Mutating a helical minibinder against a Legionella response regulator

The starting design is a 90-residue helical minibinder that lays its first helix against a response regulator transcription factor from Legionella. All structures and changes in binding here are predicted, not measured.

Target sequence: MKKIKLYIVDDNEAICDALFLLLNSVYKDQLELKIFNHPAHFLQQYSPEWDGCLIVDMNIPSMSGLELVQEIKSNPCKLKIFMMSGSAKESIINTQLNYGIDEFIEKPFKTDLFLEKITNLI

Starting binder: SLFARGLAALLPYAVSEGEDAEDVADEAVEKASPEELADGLAAVYEKQGGSEEIREIIDRALDILARRSGRSPSEWKRLYEEALRRRRRQ

In silico complex, binder last:
Amino acid sequence: MKKIKLYIVDDNEAICDALFLLLNSVYKDQLELKIFNHPAHFLQQYSPEWDGCLIVDMNIPSMSGLELVQEIKSNPCKLKIFMMSGSAKESIINTQLNYGIDEFIEKPFKTDLFLEKITNLI
Amino acid sequence: SLFARGLAALLPYAVSEGEDAEDVADEAVEKASPEELADGLAAVYEKQGGSEEIREIIDRALDILARRSGRSPSEWKRLYEEALRRRRRQ
């Protein structure tokens, strides 16, 4: 049975808790979910063999989501990149899609749209 | 349900960030019962250790739910208090 592999990097524990509940409710035992509240912790564990979808917040104080993506994409990367932001403008979004970001959503978001976008990437 | 708890958890997040919480509330009211949402908010309160900050955020979330659902603020508060009592007995 193929697992749905999702990784979340967001320093906000409330959104991580909400996403944990939502994603587990939809994907259940198919889901392999790892949550990181710090980009450094993600990078410490990350391996180029990881596949699935990385859901990453753009606005992380220690290291922006874009900087994290640039770091892991310095070598071949199997992860699909789904960026979240509470402050992104449409013009910034268009620019970031050109830098290896596969999907984007503004927070707060409707759950139907979020789940649809995840399903399209996996 | 776990899905309803997830919907309920997004609302305090939106409130705490100063985001447009009304759209989050509209989806929550559309997709879950008031009882489920109240239970989800009670779960958020417990997970946050019952802090004064989360209590204020949840009070604001209940007010938004009242406005977006057409149910009175007192009914939402009653549902929430009942959910808290159920969870404390477990």

Helix 1 runs along the target helix carrying Ala14, Ala18, Leu21 and Leu22. Helix 2 meets the target from Pro108 to Asp112, and helix 3 contributes Lys47, which forms a salt bridge with target Asp17. Mutated positions always belong to the binder.

Round 1 puts methionine in place of Ala9 and lysine in place of Tyr13. Predicted affinity comes out far behind the starting design. Ala9 sits against target Ala18, while Tyr13 covers target Asn12, Ala14 and Ile15 and hydrogen-bonds to Lys107. The variant has no reliable bound structure, so crowding at 9 and loss of the ring are only possible causes.

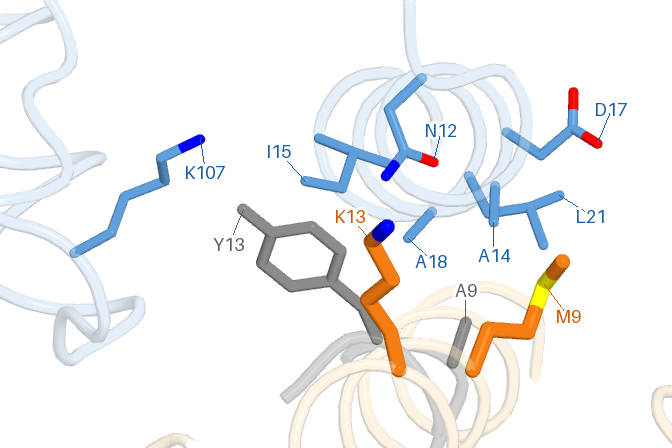
Lysine at 13 and methionine at 9 near target Ile15, Ala18 and Lys107, with old side chains gray, new ones orange and target residues blue. In every panel, a dashed line is a polar contact in that particular model; only those that persist from model to model count as bonds in the text.

Round 2 tries phenylalanine in place of Leu2 and arginine in place of Lys47, leaving a much weaker predicted binder. Leu2 normally lies against target Leu21, Asn24 and Ser25. Arginine keeps the charge facing target Asp17, so I would suspect the bulkier ring, but the complex is too uncertain to tell.

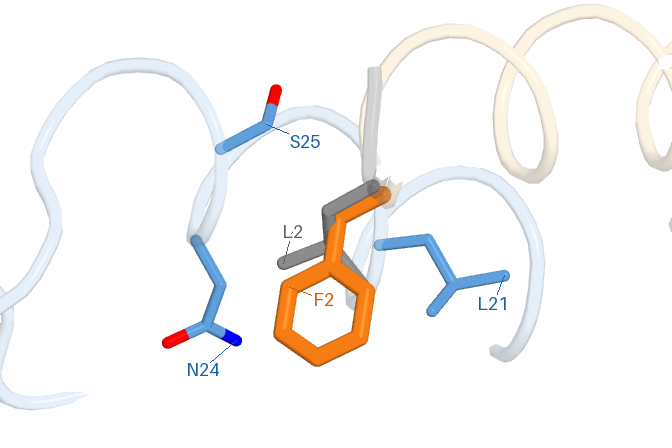
Phenylalanine in place of Leu2, beside target Leu21, Asn24 and Ser25.

Round 3 combines glutamate in place of Tyr13, tyrosine in place of Glu19 and leucine in place of Lys47. Computed affinity declines sharply. The mutations remove an aromatic ring and a salt bridge and alter a contact with target Pro108. With no dependable placement, their effects cannot be separated.

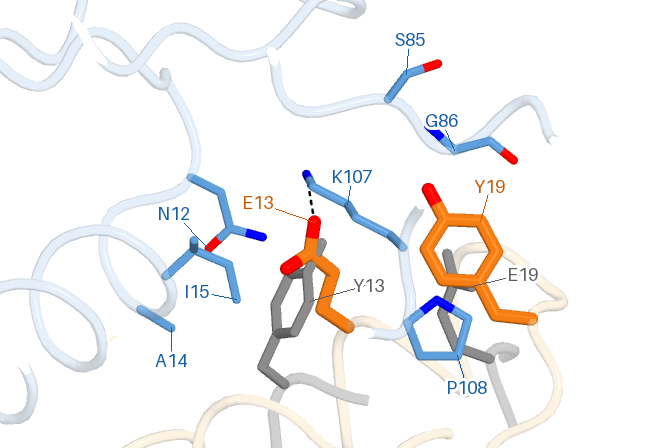
Glutamate at 13 and tyrosine at 19, near target Asn12, Lys107 and Pro108.

Round 4 uses glutamate in place of both Phe3 and Asp59. Modelled affinity falls far behind the current lead, still the starting design. Phe3 rests on target Leu22 and Ser25, whereas Asp59 has no lasting contact. A charge beside leucine could be costly, though how this variant sits is unresolved.

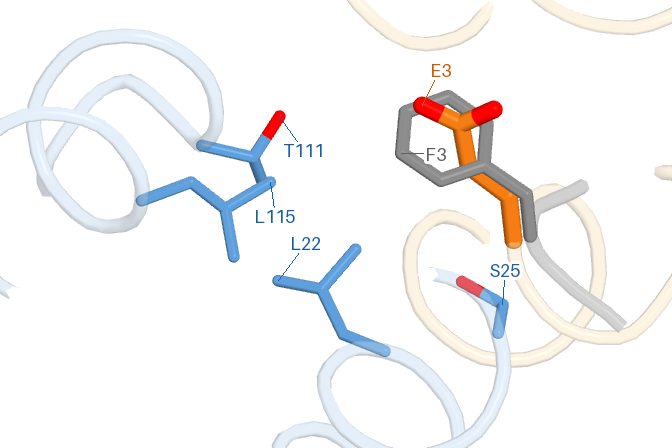
Glutamate in place of Phe3, near target Leu22 and Ser25.

Round 5 brings aspartate in place of Glu27 and arginine in place of Gln48, giving a stronger predicted binder. The shorter Asp27 keeps hydrogen bonds to target Thr111 but loses one to the Asp112 backbone. Gln48 had no stable partner, while Arg48 touches target Ala14 and forms a salt bridge with Glu13. That pairing plausibly helps, although neither mutation is tested alone. Both carry forward.

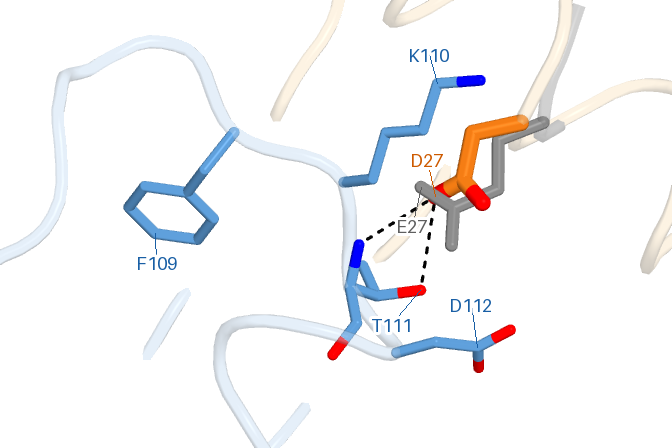
Aspartate in place of Glu27, beside target Lys110, Thr111 and Asp112.

Round 6 tests aspartate in place of Leu2, glutamate in place of Asp27 and arginine in place of Lys47. Predicted affinity declines. Arg47 keeps the salt bridge and Glu27 regains packing against target Thr111, but Asp2 lets go of target Leu21 and Asn24. Lost nonpolar contact looks the likeliest cost.

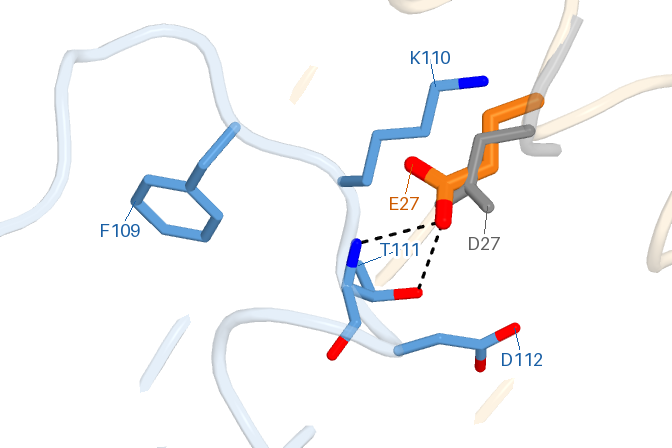
Glutamate in place of Asp27, beside target Lys110, Thr111 and Asp112.

Round 7 puts threonine in place of Phe3 and methionine in place of Leu10. Computed affinity comes out far behind the current lead. Both original side chains touch target Leu22, and Leu10 also meets target Ala18. The mutations may disrupt this hydrophobic cluster, but no trustworthy complex emerges to confirm it.

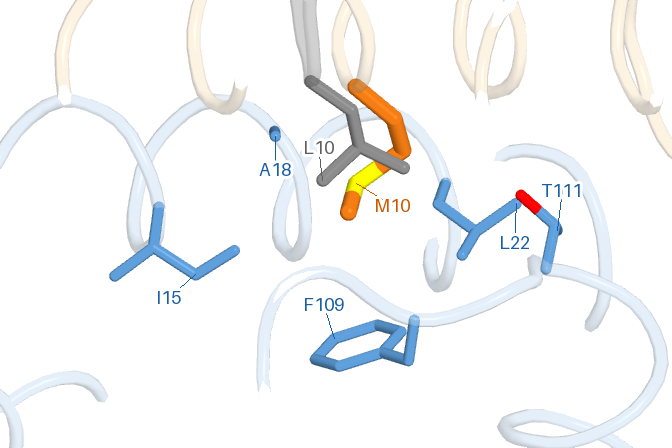
Methionine in place of Leu10, near target Ala18, Leu22 and Phe109.

Round 8 has aspartate in place of Leu2, lysine in place of Arg48 and phenylalanine in place of Tyr80. This leaves a weaker predicted binder. Asp2 retains only target Leu21, and position 80 stays off the interface. Lys48 loses arginine's hold on target Glu13 and Ala14, suggesting that positive charge alone is insufficient.

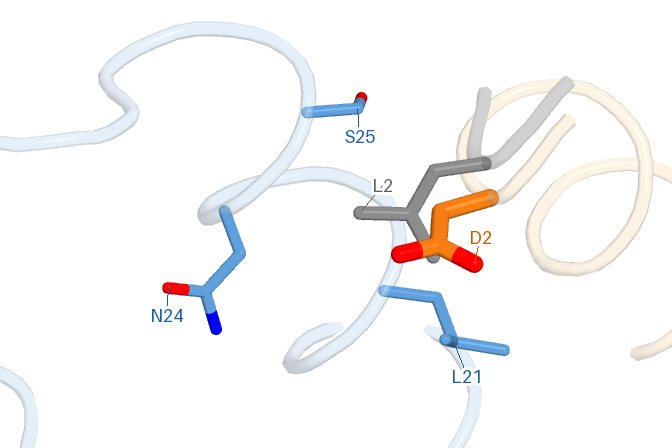
Aspartate in place of Leu2, beside target Leu21, Asn24 and Ser25.

Round 9 introduces isoleucine in place of Leu7 and asparagine in place of Arg48. Modelled affinity declines. Leu7 rested on target Thr111, which the differently branched isoleucine only grazes. Short, neutral Asn48 gives up target Glu13 and Ala14, and a restored contact between binder Glu19 and target Pro108 apparently cannot compensate.

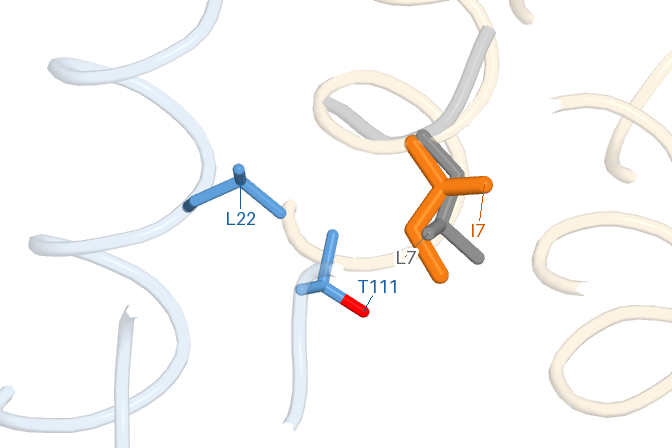
Isoleucine in place of Leu7, near target Leu22 and Thr111.

Round 10 takes lysine in place of Ala9 and asparagine in place of Glu19. Predicted affinity ends up far behind the current lead. Asn19 lies against target Pro108, and Lys9 spreads beyond target Ala18 to Asp17 and Leu21. Meanwhile binder Leu2, Leu10 and Lys47 each lose packing, so the long lysine may be wedging the surfaces apart.

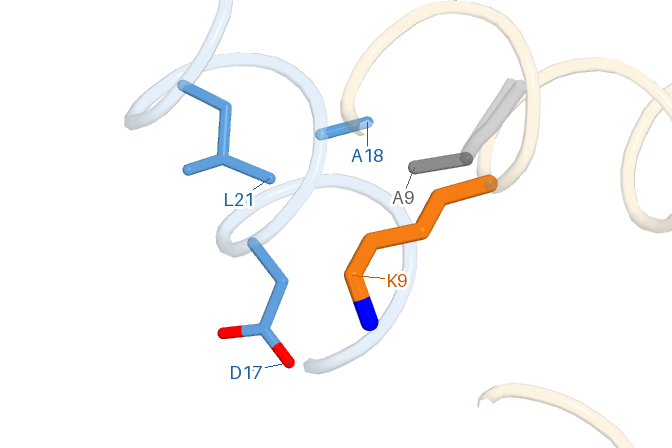
Lysine in place of Ala9, near target Asp17, Ala18 and Leu21.

Round 11 pairs leucine in place of Phe3 with methionine in place of Ala9, making a much weaker predicted binder. The ring against target Leu22, Ser25 and Val26 is gone, and a long side chain again faces target Ala18. No convincing arrangement is found, but crowding would fit every mutation tried at 9.

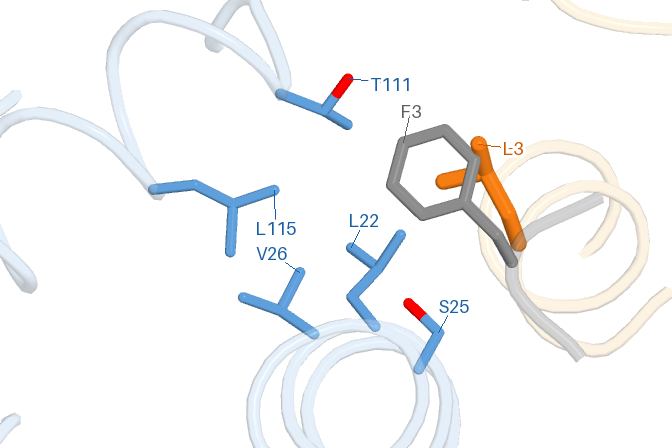
Leucine in place of Phe3, near target Leu22, Ser25 and Val26.

Round 12 puts alanine in place of Leu7 and asparagine in place of Tyr13. Computed affinity drops steeply. The new contacts are uncertain, but alanine offers less surface to target Thr111, and asparagine probably cannot span target Asn12, Ile15 and Lys107 as tyrosine does.

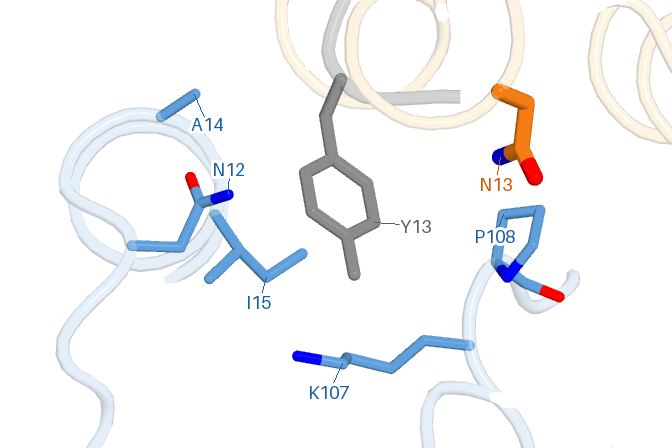
Asparagine in place of Tyr13, overlaid on the earlier design's pose near target Asn12, Ile15 and Lys107.

Round 13 tries glutamine in place of Leu2 and serine in place of Arg48. Expected affinity comes out behind the current lead. Gln2 preserves leucine's contacts and adds a hydrogen bond to target Asn24. Ser48 holds neither target Glu13 nor Ala14, making it the more likely cause.

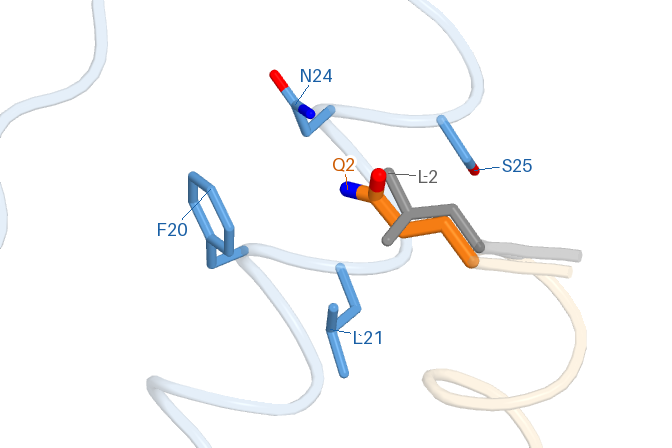
Glutamine in place of Leu2, beside target Leu21, Asn24 and Ser25.

Round 14 uses serine in place of Asp27 and methionine in place of Lys31, leaving a weaker predicted binder. Serine removes a negative charge near target Asp112 but keeps only the hydrogen bond to the Thr111 backbone. Met31 touches target Asp112 without lysine's salt bridge. Packing shifts elsewhere too, but the lost polar bonds may outweigh any relief from repulsion.

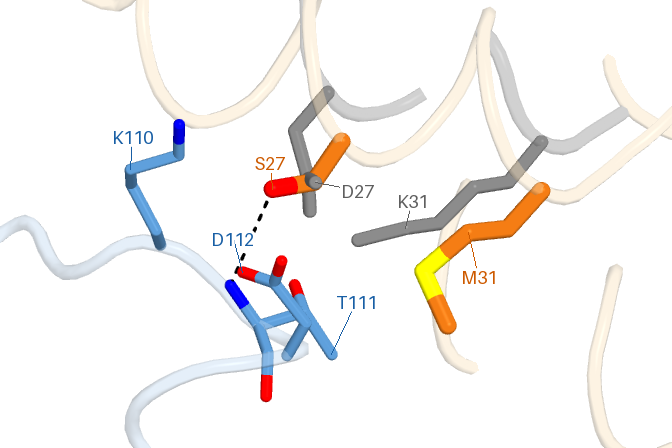
Serine at 27 and methionine at 31, near target Lys110, Thr111 and Asp112.

Round 15 combines alanine in place of Gly6, aspartate in place of Glu22 and threonine in place of Ser51. Predicted affinity improves. Glycine hardly reached the target, whereas alanine's methyl group settles against target Leu21 and Leu22. Alanine also favors a helix. Positions 22 and 51 make no lasting contact, so Ala6 is the probable contributor, although it is not isolated and other contacts shift. All three mutations are kept.

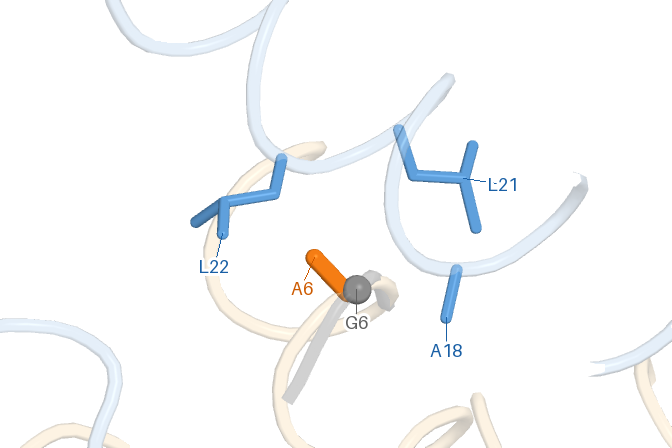
Alanine in place of Gly6, near target Ala18, Leu21 and Leu22.

Round 16 brings alanine in place of Arg5 and tyrosine in place of Pro12. Computed affinity comes out far ahead of the current lead. Position 5 only brushes target Leu21 either way. Unlike the proline, Tyr12 meets target Ala14, and binder Leu10 now reaches target Phe109. Removing a proline may also steady helix 1, though the credit cannot be divided. Both mutations carry forward.

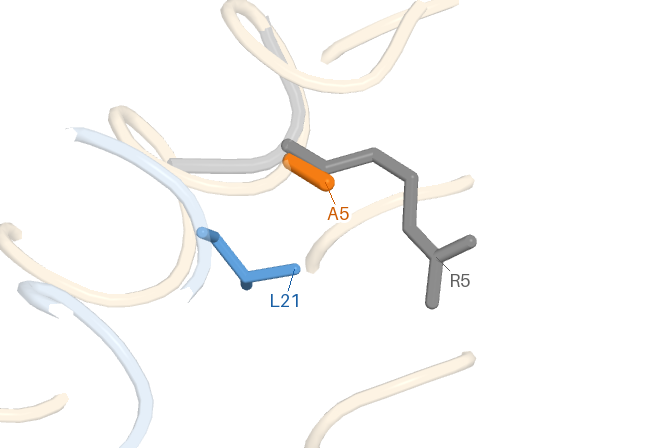
Alanine in place of Arg5, beside target Leu21.

Round 17 has alanine in place of Leu7, glutamine in place of Glu19 and methionine in place of Arg48. The result is a much weaker predicted binder. Ala7 loses a faint contact with target Thr111, and Gln19 stays on target Pro108. Arg48 pairs with target Asp17 in the current lead, whereas methionine lies against target Glu13 and Ala14 with no salt bridge, suggesting that reach alone is also insufficient.

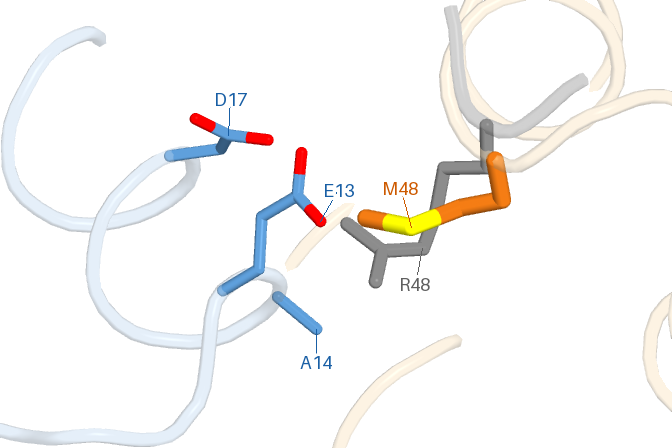
Methionine in place of Arg48, near target Glu13, Ala14 and Asp17.

Round 18 tests methionine in place of Leu2, glutamate in place of Phe3 and glycine in place of Asp23. Modelled affinity declines. Met2 keeps leucine's partners, but Glu3 leaves target Leu22 and Gly23 scarcely reaches target Lys110, where aspartate had rested. Either loss could matter, and glycine may also loosen helix 2.

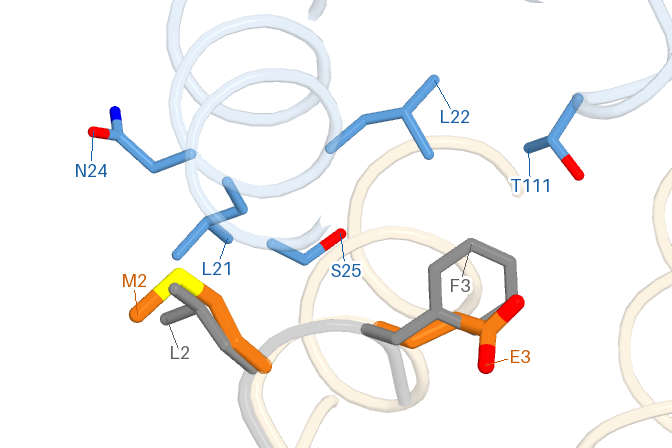
Methionine at 2 and glutamate at 3, near target Leu21, Leu22 and Ser25.

Round 19 puts phenylalanine in place of Ala6, tryptophan in place of binder Ala14 and tyrosine in place of Lys47. Predicted affinity comes out far behind the current lead. Ala6 fits against target Leu21 and Leu22, binder Ala14 against target Pro108, and Lys47 against target Asp17. Large rings may overfill these sites, but the variant cannot be placed reliably.

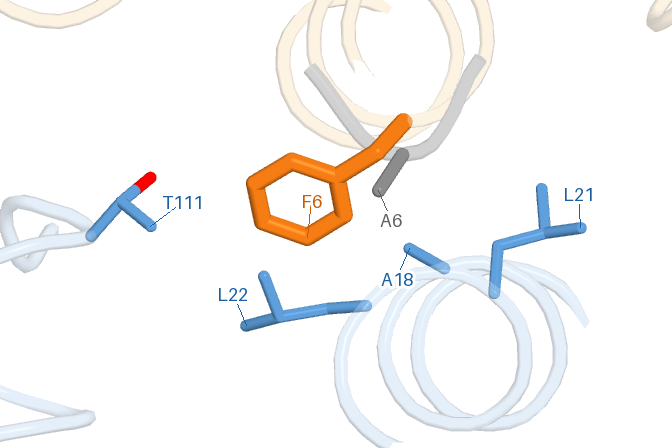
Phenylalanine in place of Ala6, near target Ala18, Leu21 and Leu22.

The best design overall comes from round 16 and is predicted to bind far more strongly than the start, with a confidently modelled interface. Its new residues are Ala5, Ala6, Tyr12, Asp22, Asp27, Arg48 and Thr51.

Final binder: SLFAAALAALLYYAVSEGEDADDVADDAVEKASPEELADGLAAVYEKRGGTEEIREIIDRALDILARRSGRSPSEWKRLYEEALRRRRRQ

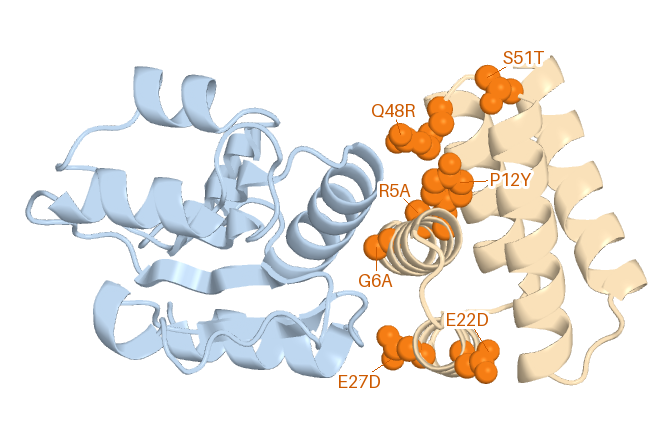
The final complex, with the target pale blue, the binder pale orange and side chains that differ from the start as orange spheres.

The predictions favor a closely fitted, mostly nonpolar face on helix 1. Leu2, Phe3 and Leu10 together cover target Ala18, Leu21, Leu22 and Phe109. Alanine suits the close approaches at binder positions 6, 9 and 14. Tyr12 and Tyr13 cover target Ala14, with Tyr13 also hydrogen-bonding to target Lys107.

Around that face, they favor matched polar partners: an acidic residue at 27 accepting hydrogen bonds from target Thr111, lysine at 31 opposite target Asp112, and arginine at 48, with both the reach and the charge for target Glu13 or Asp17.

They argue against bulk at the closely packed alanines, acids at 2 or 3, and replacing Phe3, Tyr13 or Arg48. Since every round changes several residues, these preferences are inferred from combinations, and those that recur across rounds deserve the most weight.